# Mutating a nanobody against ribosomal silencing factor RsfS

Target, RsfS from Spirochaetota: MKRAALALAEEISSHKGENTVLIDLTGKSSWTDYFLISTVNSLGHLKGMVRNVKERLAELGVELLQRHKRIGEDGWELIDCGFLVIHLMTKEMRDFYDLERLWFEGDVIFRE

Starting nanobody, numbered sequentially along the chain: EVQLVESGGGLVQAGGSLRLSCVASGITRRVLFQAWYRQPPGNERDWVATILLHLENYADSVKGRFTVSRDNAKNTLYLQMNSLEPEDTATYYCWDRLNKIWGQGTLVTVSS

Predicted structure:
């Protein structure tokens, strides 16, 4: 589980996701074990990143709990793998929702 | 099919309180990220509050007056609204990010 979460963080960072942070919530949350957040620079970047992430998850044998029919046109896509929750957000959306408070709820195990 | 139904709206005097409820039904996937929005008459929807896991975020205009919470056993999202002001008059909607669905809204009218 942890290795797969780290692989996704590296995948996102290698595809120019900015401020990529992976938080280990193991034992501290009933909803998920890992929370991954990254910033994309455009809707086109978001769409490409969603595709890359889904392909990487398939390579790792990780199943999605729900498939979305449309990629978020508001600059934010949430990908739920159960043990791992991924937020891909434009800077505007990330600043607006202020998700960085999650840093204090668990252990940051990846940051670029 | 997932549906969100808001209730608890009504007419209240300035300085008063209301508690809104949003009950989710037909959920076949877990609920991770929910929010309250409001649409004042003749205006666009504005964000009010977000709950992610147990983390709460609020728009500046409602901080200290509104509290968002969630009862997972009842699959219900709440908005406690205190010290209401006439500018809080709006139709209030709940929203689920993962399922990308909106409720039908509940009207709150705050009179002076």
């Amino acid at each position: 589980m942890k290795r797969a979460a780290l692989a996704l963080a590296e995948e996102i960072s290698s595809h120019k996701g900015e401020n990529t942070v992976l938080i280990d919530l193991t034992g501290k949350s009933s909803w998920t074990d890992y929370f991954l957040i990254s910033t994309v620079n455009s809707l086109g970047h978001l769409k490409g990143m969603v595709r890359n992430v889904k392909e990487r998850l398939a390579e790792l044998g990780v199943e999605l709990l729900q498939r979305h029919k449309r990629i978020g046109e508001d600059g934010w896509e949430l990908i739920d793998c159960g043990f791992l929750v991924i937020h891909l957000m434009t800077k505007e959306m990330r600043d607006f929702y202020d998700l960085e408070r999650l840093w204090f709820e668990g252990d940051v195990i990846f940051r670029e | 099919e997932v549906q969100l139904v808001e209730s608890g709206g009504g007419l209240v005097q300035a300085g008063g309180s209301l508690r809104l409820s949003c009950v989710a039904s037909g959920i076949t996937r877990r609920v991770l990220f929910q929010a309250w929005y409001r649409q004042p008459p003749g205006n666009e929807r504005d964000w009010v509050a977000t709950i992610l896991l147990h983390l709460e975020n609020y728009a500046d205009s409602v901080k200290g007056r509104f509290t968002v919470s969630r009862d997972n056993a009842k699959n219900t999202l709440y908005l406690q609204m205190n010290s209401l002001e006439p500018e809080d008059t709006a139709t209030y909607y709940c929203w689920d990010r993962l399922n990308k669905i909106w409720g039908q809204g509940t009207l709150v009218t705050v009179s002076s």

All structures and binding effects here were predicted by a model, and experiments might show something different.

1. Mutating valine 31 to glutamine in the binder's CDR1 was computed to be neutral. Neither the starting design nor the mutant could be placed reliably on the target, so there were no contacts to compare. The starting design remained the baseline.

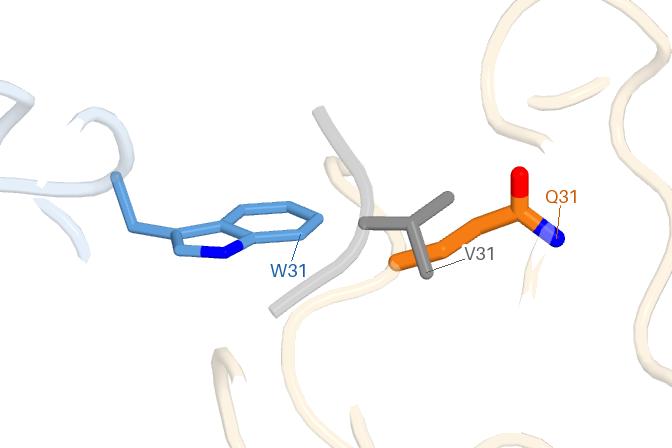
Valine 31 to glutamine near target Trp31, with the old side chain in gray, the new one in orange and the target in blue. Each close-up shows one of several predicted models, with close polar atoms joined by dashes; the description keeps to bonds found in a majority of the models.

2. Leucine 53 to tyrosine, in CDR2, was computed to be favorable and became the baseline. A well-defined binding pose emerged, in which Tyr53 packed against target Trp31, His87, Leu102 and Trp103 and hydrogen-bonded to His87. Tyrosine probably suited this site because it offers both a broad ring for nonpolar neighbors and a hydroxyl for a polar one.

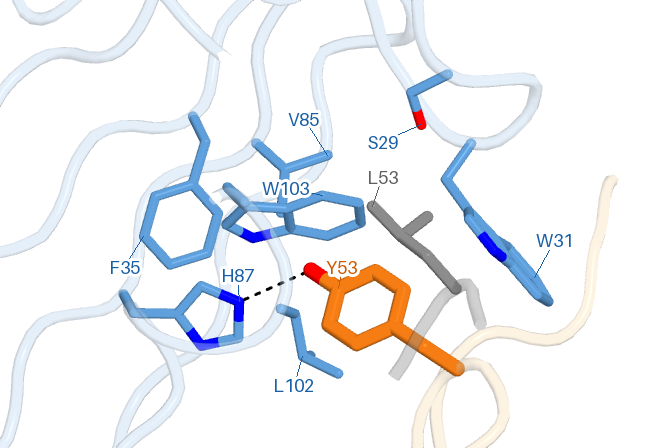
Leucine 53 to tyrosine among target Trp31, His87, Leu102 and Trp103.

3. In CDR3, lysine 100 to arginine was computed to be neutral and was not kept. Both cations formed a salt bridge with target Glu77 and a hydrogen bond to the backbone of target Arg70. Arginine added packing against Arg70, but the binder's Arg30 and Leu32 each lost a contact elsewhere, although Arg30 also gained one.

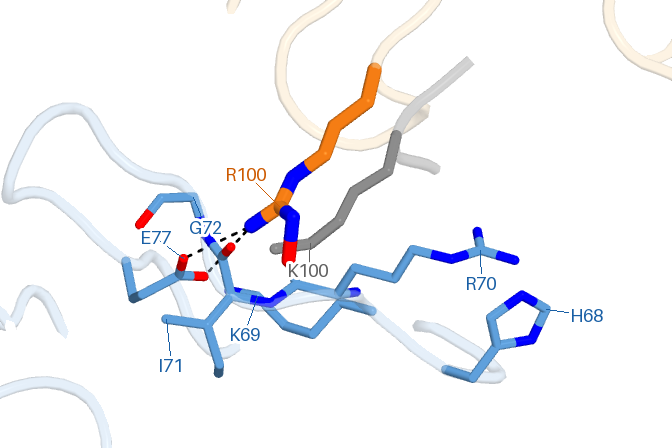
Lysine 100 to arginine beside target Arg70 and Glu77.

4. The mutation of tyrosine 53 to aspartate was computed to be unfavorable, and the baseline stood. The model could no longer settle on a pose. Aspartate probably fell short of the surface that the ring had covered, and its charge would be costly to bury beside target Trp31, Leu102 and Trp103.

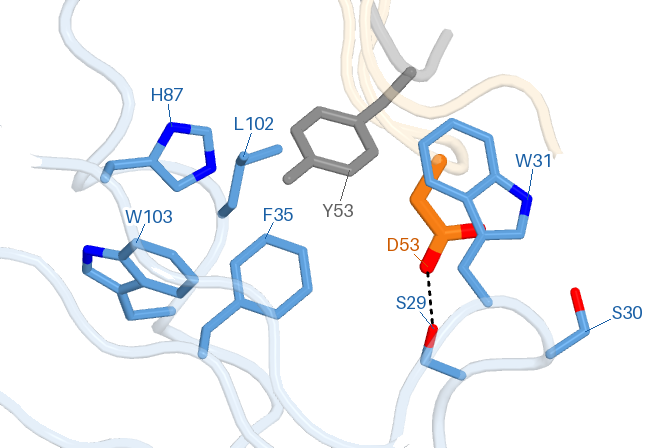
Tyrosine 53 to aspartate near target Trp31, His87, Leu102 and Trp103.

5. Changing leucine 52 to glutamate in CDR2 was computed to be unfavorable and was dropped. Leu52 had rested on target Trp76 and Leu99, whereas the mutant had no reliable placement. This hydrophobic patch likely offered a carboxylate little in return for the water it would have to shed.

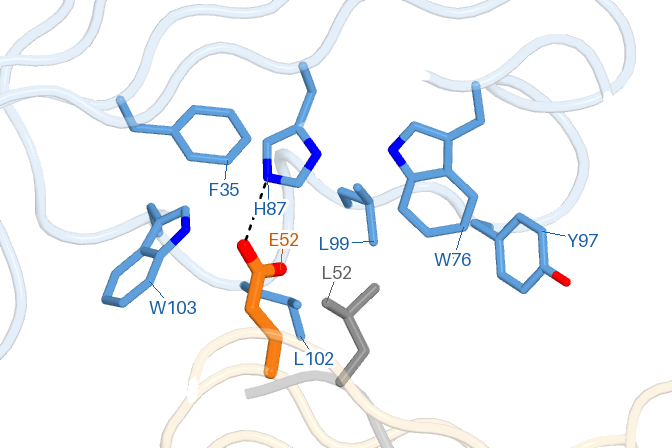
Leucine 52 to glutamate near target Trp76 and Leu99.

6. Tyrosine 53 to asparagine was computed to be unfavorable, so tyrosine stayed. The pose again became uncertain. Asparagine is uncharged and can form hydrogen bonds, so aspartate's charge was probably not the whole problem. Together with the original leucine, these mutants suggested a need for the ring's size and reach, perhaps including its bond to target His87.

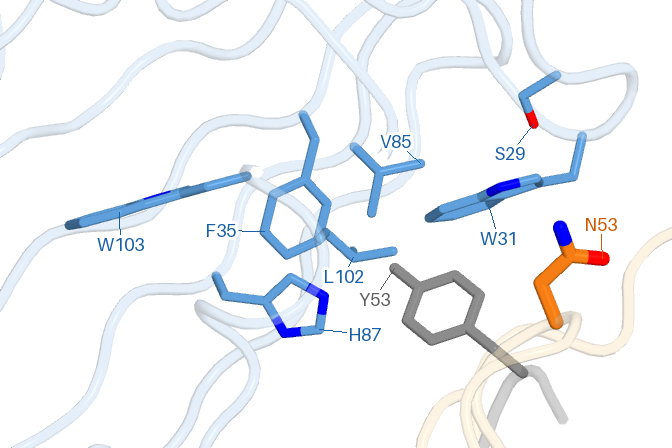
Tyrosine 53 to asparagine near target Trp31, His87 and Trp103.

7. A double mutant, phenylalanine 33 to arginine in CDR1 with leucine 52 to threonine, was computed to be unfavorable and was set aside. Both original residues had packed against target Trp76, with Leu52 also touching Leu99, and the mutant lacked a dependable pose. Added polarity at this nonpolar surface was a plausible cause, but neither mutation could be blamed individually.

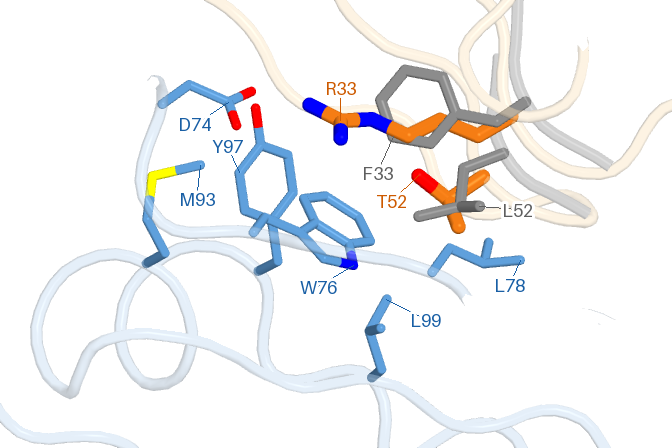
Phenylalanine 33 to arginine and leucine 52 to threonine near target Trp76, Leu78 and Leu99.

8. For arginine 30 to tyrosine, in CDR1, the effect was computed to be neutral, leaving the baseline unchanged. Arg30 had formed a salt bridge with target Asp80 and hydrogen bonds to the backbone of target Trp31 and Gly82, while tyrosine simply packed on Trp31. The binder's Arg29 took over the salt bridge, and its Phe33 and Leu55 gained packing, which may have offset the losses.

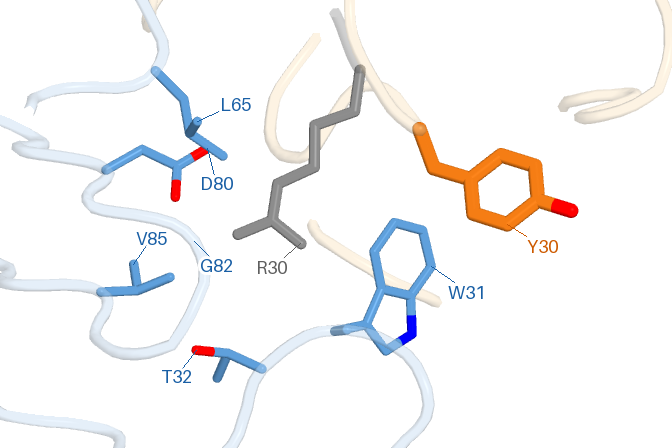
Arginine 30 to tyrosine beside target Trp31, Asp80 and Gly82.

9. Next door, arginine 29 to methionine was computed to be neutral and was not adopted. Arginine had packed on target Leu65 and hydrogen-bonded to its backbone, whereas methionine made no lasting contact. Those interactions apparently contributed little.

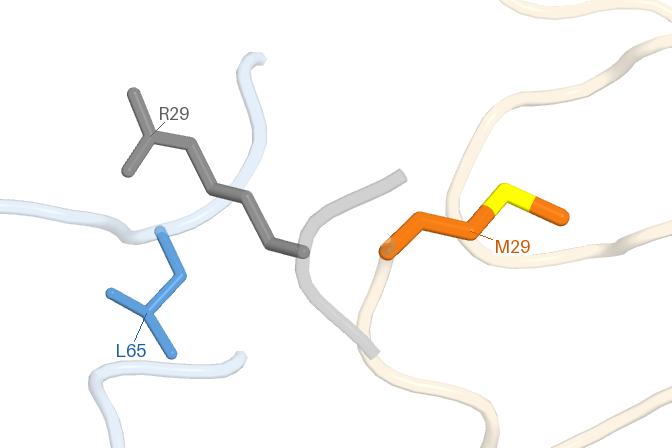
Arginine 29 to methionine near target Leu65.

10. Leucine 52 to valine together with leucine 55 to arginine, both in CDR2, was computed to be favorable, and both mutations entered the baseline. Val52 preserved the hydrophobic contacts with target Trp76 and Leu99. Arg55 kept leucine's packing on target Leu102 and added hydrogen bonds to the backbone of target Tyr97 and Asp98, as suits a long side chain tipped with donors. The binder's Thr50 also gained packing and a hydrogen bond with Tyr97, and its Tyr53 reached target Phe35. Neither mutation was tested alone, so the credit belonged to the pair.

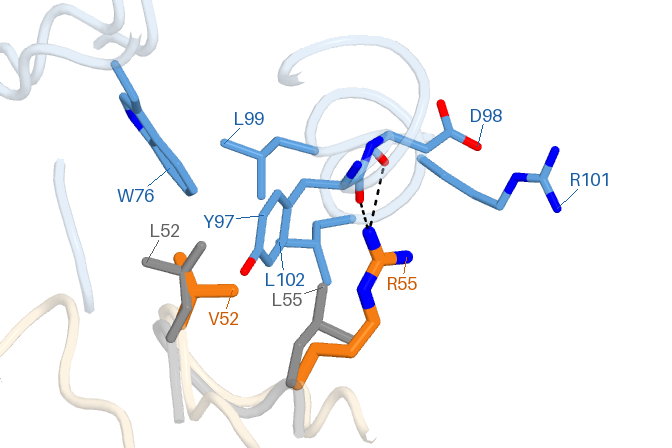
Leucine 52 to valine and leucine 55 to arginine near target Trp76, Tyr97, Asp98, Leu99 and Leu102.

11. Replacing arginine 97 with glutamine in CDR3 was computed to be unfavorable, and arginine was retained. Glutamine kept the hydrogen bond to the backbone of target Trp76 but lost the packing on that residue, and the salt bridge with target Asp74 became an ordinary hydrogen bond. The binder's Leu98 also lost contact with target Asp80. Charge and length both seemed to matter here.

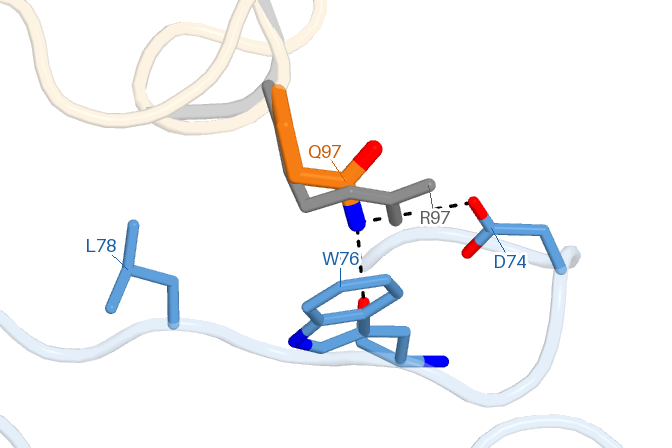
Arginine 97 to glutamine beside target Asp74, Trp76 and Leu78.

12. Arginine 97 to tyrosine was computed to be strongly unfavorable and was discarded. No trustworthy pose remained. A rigid, uncharged ring probably could not reproduce the way arginine lay against target Trp76 while bonding to its backbone and pairing with Asp74.

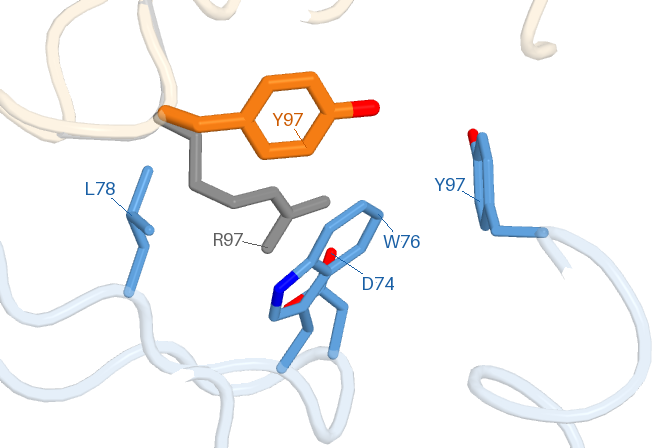
Arginine 97 to tyrosine, laid onto the baseline's pose near target Asp74, Trp76 and Leu78.

13. The mutation of arginine 29 to serine was computed to be neutral, and the baseline did not change. Packing on target Leu65 disappeared, and serine found no regular partner, although the backbone of the binder's Leu98 gained a hydrogen bond to target His68. As with methionine, position 29 appeared tolerant.

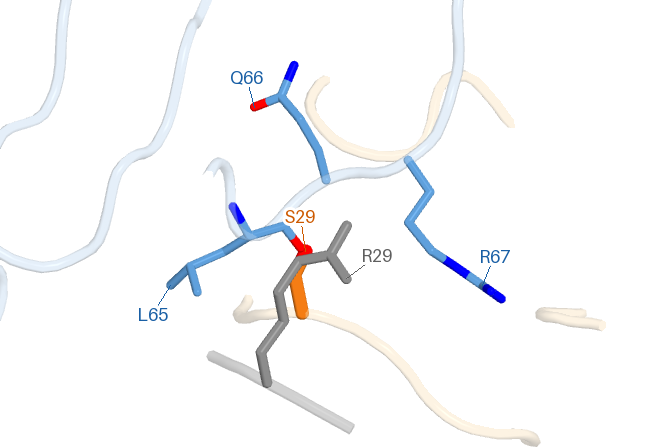
Arginine 29 to serine near target Leu65, Gln66 and Arg67.

14. Asparagine 99 to threonine, in CDR3, was computed to be favorable and was carried forward. Asparagine had made no consistent contact, whereas threonine packed on target Gln66. The binder's Arg97 also gained packing on target Leu78, and its Lys100 on target Ile71. The branched side chain may have helped seat the whole loop.

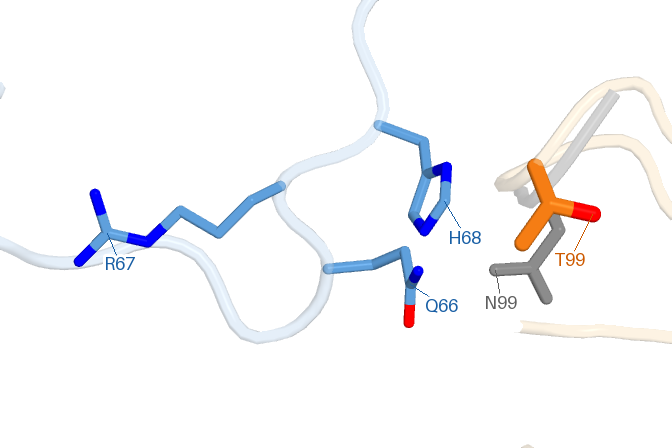
Asparagine 99 to threonine beside target Gln66, Arg67 and His68.

15. In CDR2, asparagine 57 to lysine was computed to be favorable, giving a new baseline. Asparagine had touched only target Tyr97. Lysine packed on both Tyr97 and Phe96 and hydrogen-bonded to the Phe96 backbone, probably because its long chain could lie along the rings and still deliver an amine. The binder's Tyr53 gained contact with target Leu99, while its Lys100 lost its contacts with target Arg70 and Ile71.

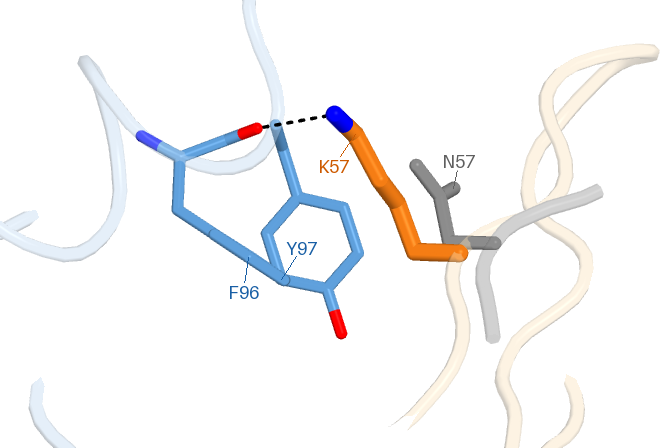
Asparagine 57 to lysine beside target Phe96 and Tyr97.

16. Phenylalanine 33 to alanine was computed to be favorable and was kept. Phenylalanine had packed on target Trp76, whereas alanine only grazed Trp76 and Leu78, and the binder's His54 lost contact with target Trp103. These losses did not explain the gain, though removing a bulky ring might have relieved crowding.

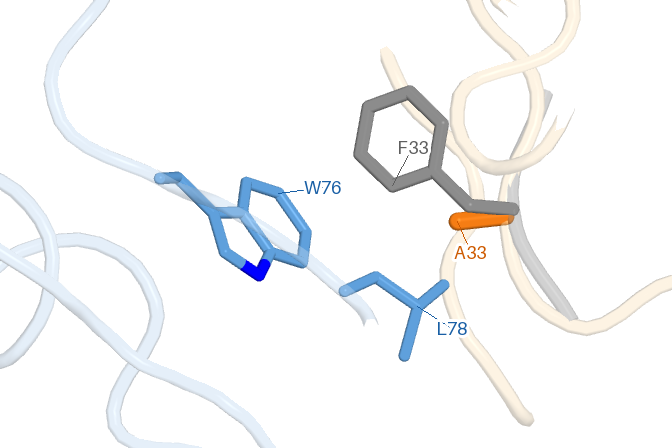
Phenylalanine 33 to alanine near target Trp76 and Leu78.

This mutant was the best design overall. It carried Ala33, Val52, Tyr53, Arg55, Lys57 and Thr99, had a confidently modelled interface, and was predicted to be far more favorable than the starting nanobody.

Final nanobody: EVQLVESGGGLVQAGGSLRLSCVASGITRRVLAQAWYRQPPGNERDWVATIVYHREKYADSVKGRFTVSRDNAKNTLYLQMNSLEPEDTATYYCWDRLTKIWGQGTLVTVSS

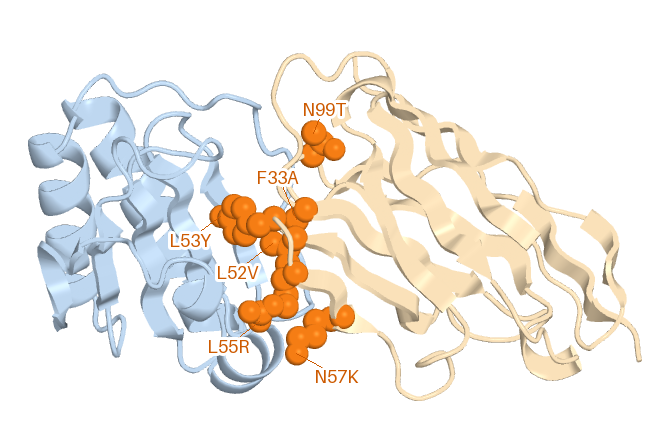
The final complex, with the target in pale blue, the binder in pale orange and the side chains that differ from the start as orange spheres.

The predictions favored a binder with two main anchors. Tyrosine at 53 covered target Trp31, Phe35, Leu99, Leu102 and Trp103 and bonded to His87, while arginine at 97 paired with target Asp74 and lay against Trp76 and Leu78. Near them, a compact hydrophobic residue at 52 fitted against target Trp76, Tyr97 and Leu99. Long hydrogen-bond donors at 55 and 57 reached the target backbone from Phe96 to Asp98, although Arg55 was only tested together with Val52. Threonine was preferred to asparagine at 99, and alanine to phenylalanine at 33.

Binder Leu32 and Leu98 packed around target Leu78 and Asp80, and Trp47 and Thr50 met target Phe96 and Tyr97, but these positions were never varied. Positions 29 and 30 tolerated the substitutions tried, and either cation at 100 paired with target Glu77. The predictions argued against small polar residues at 53, an acid at 52, the combination of Arg33 with Thr52, and an uncharged replacement at 97, especially tyrosine.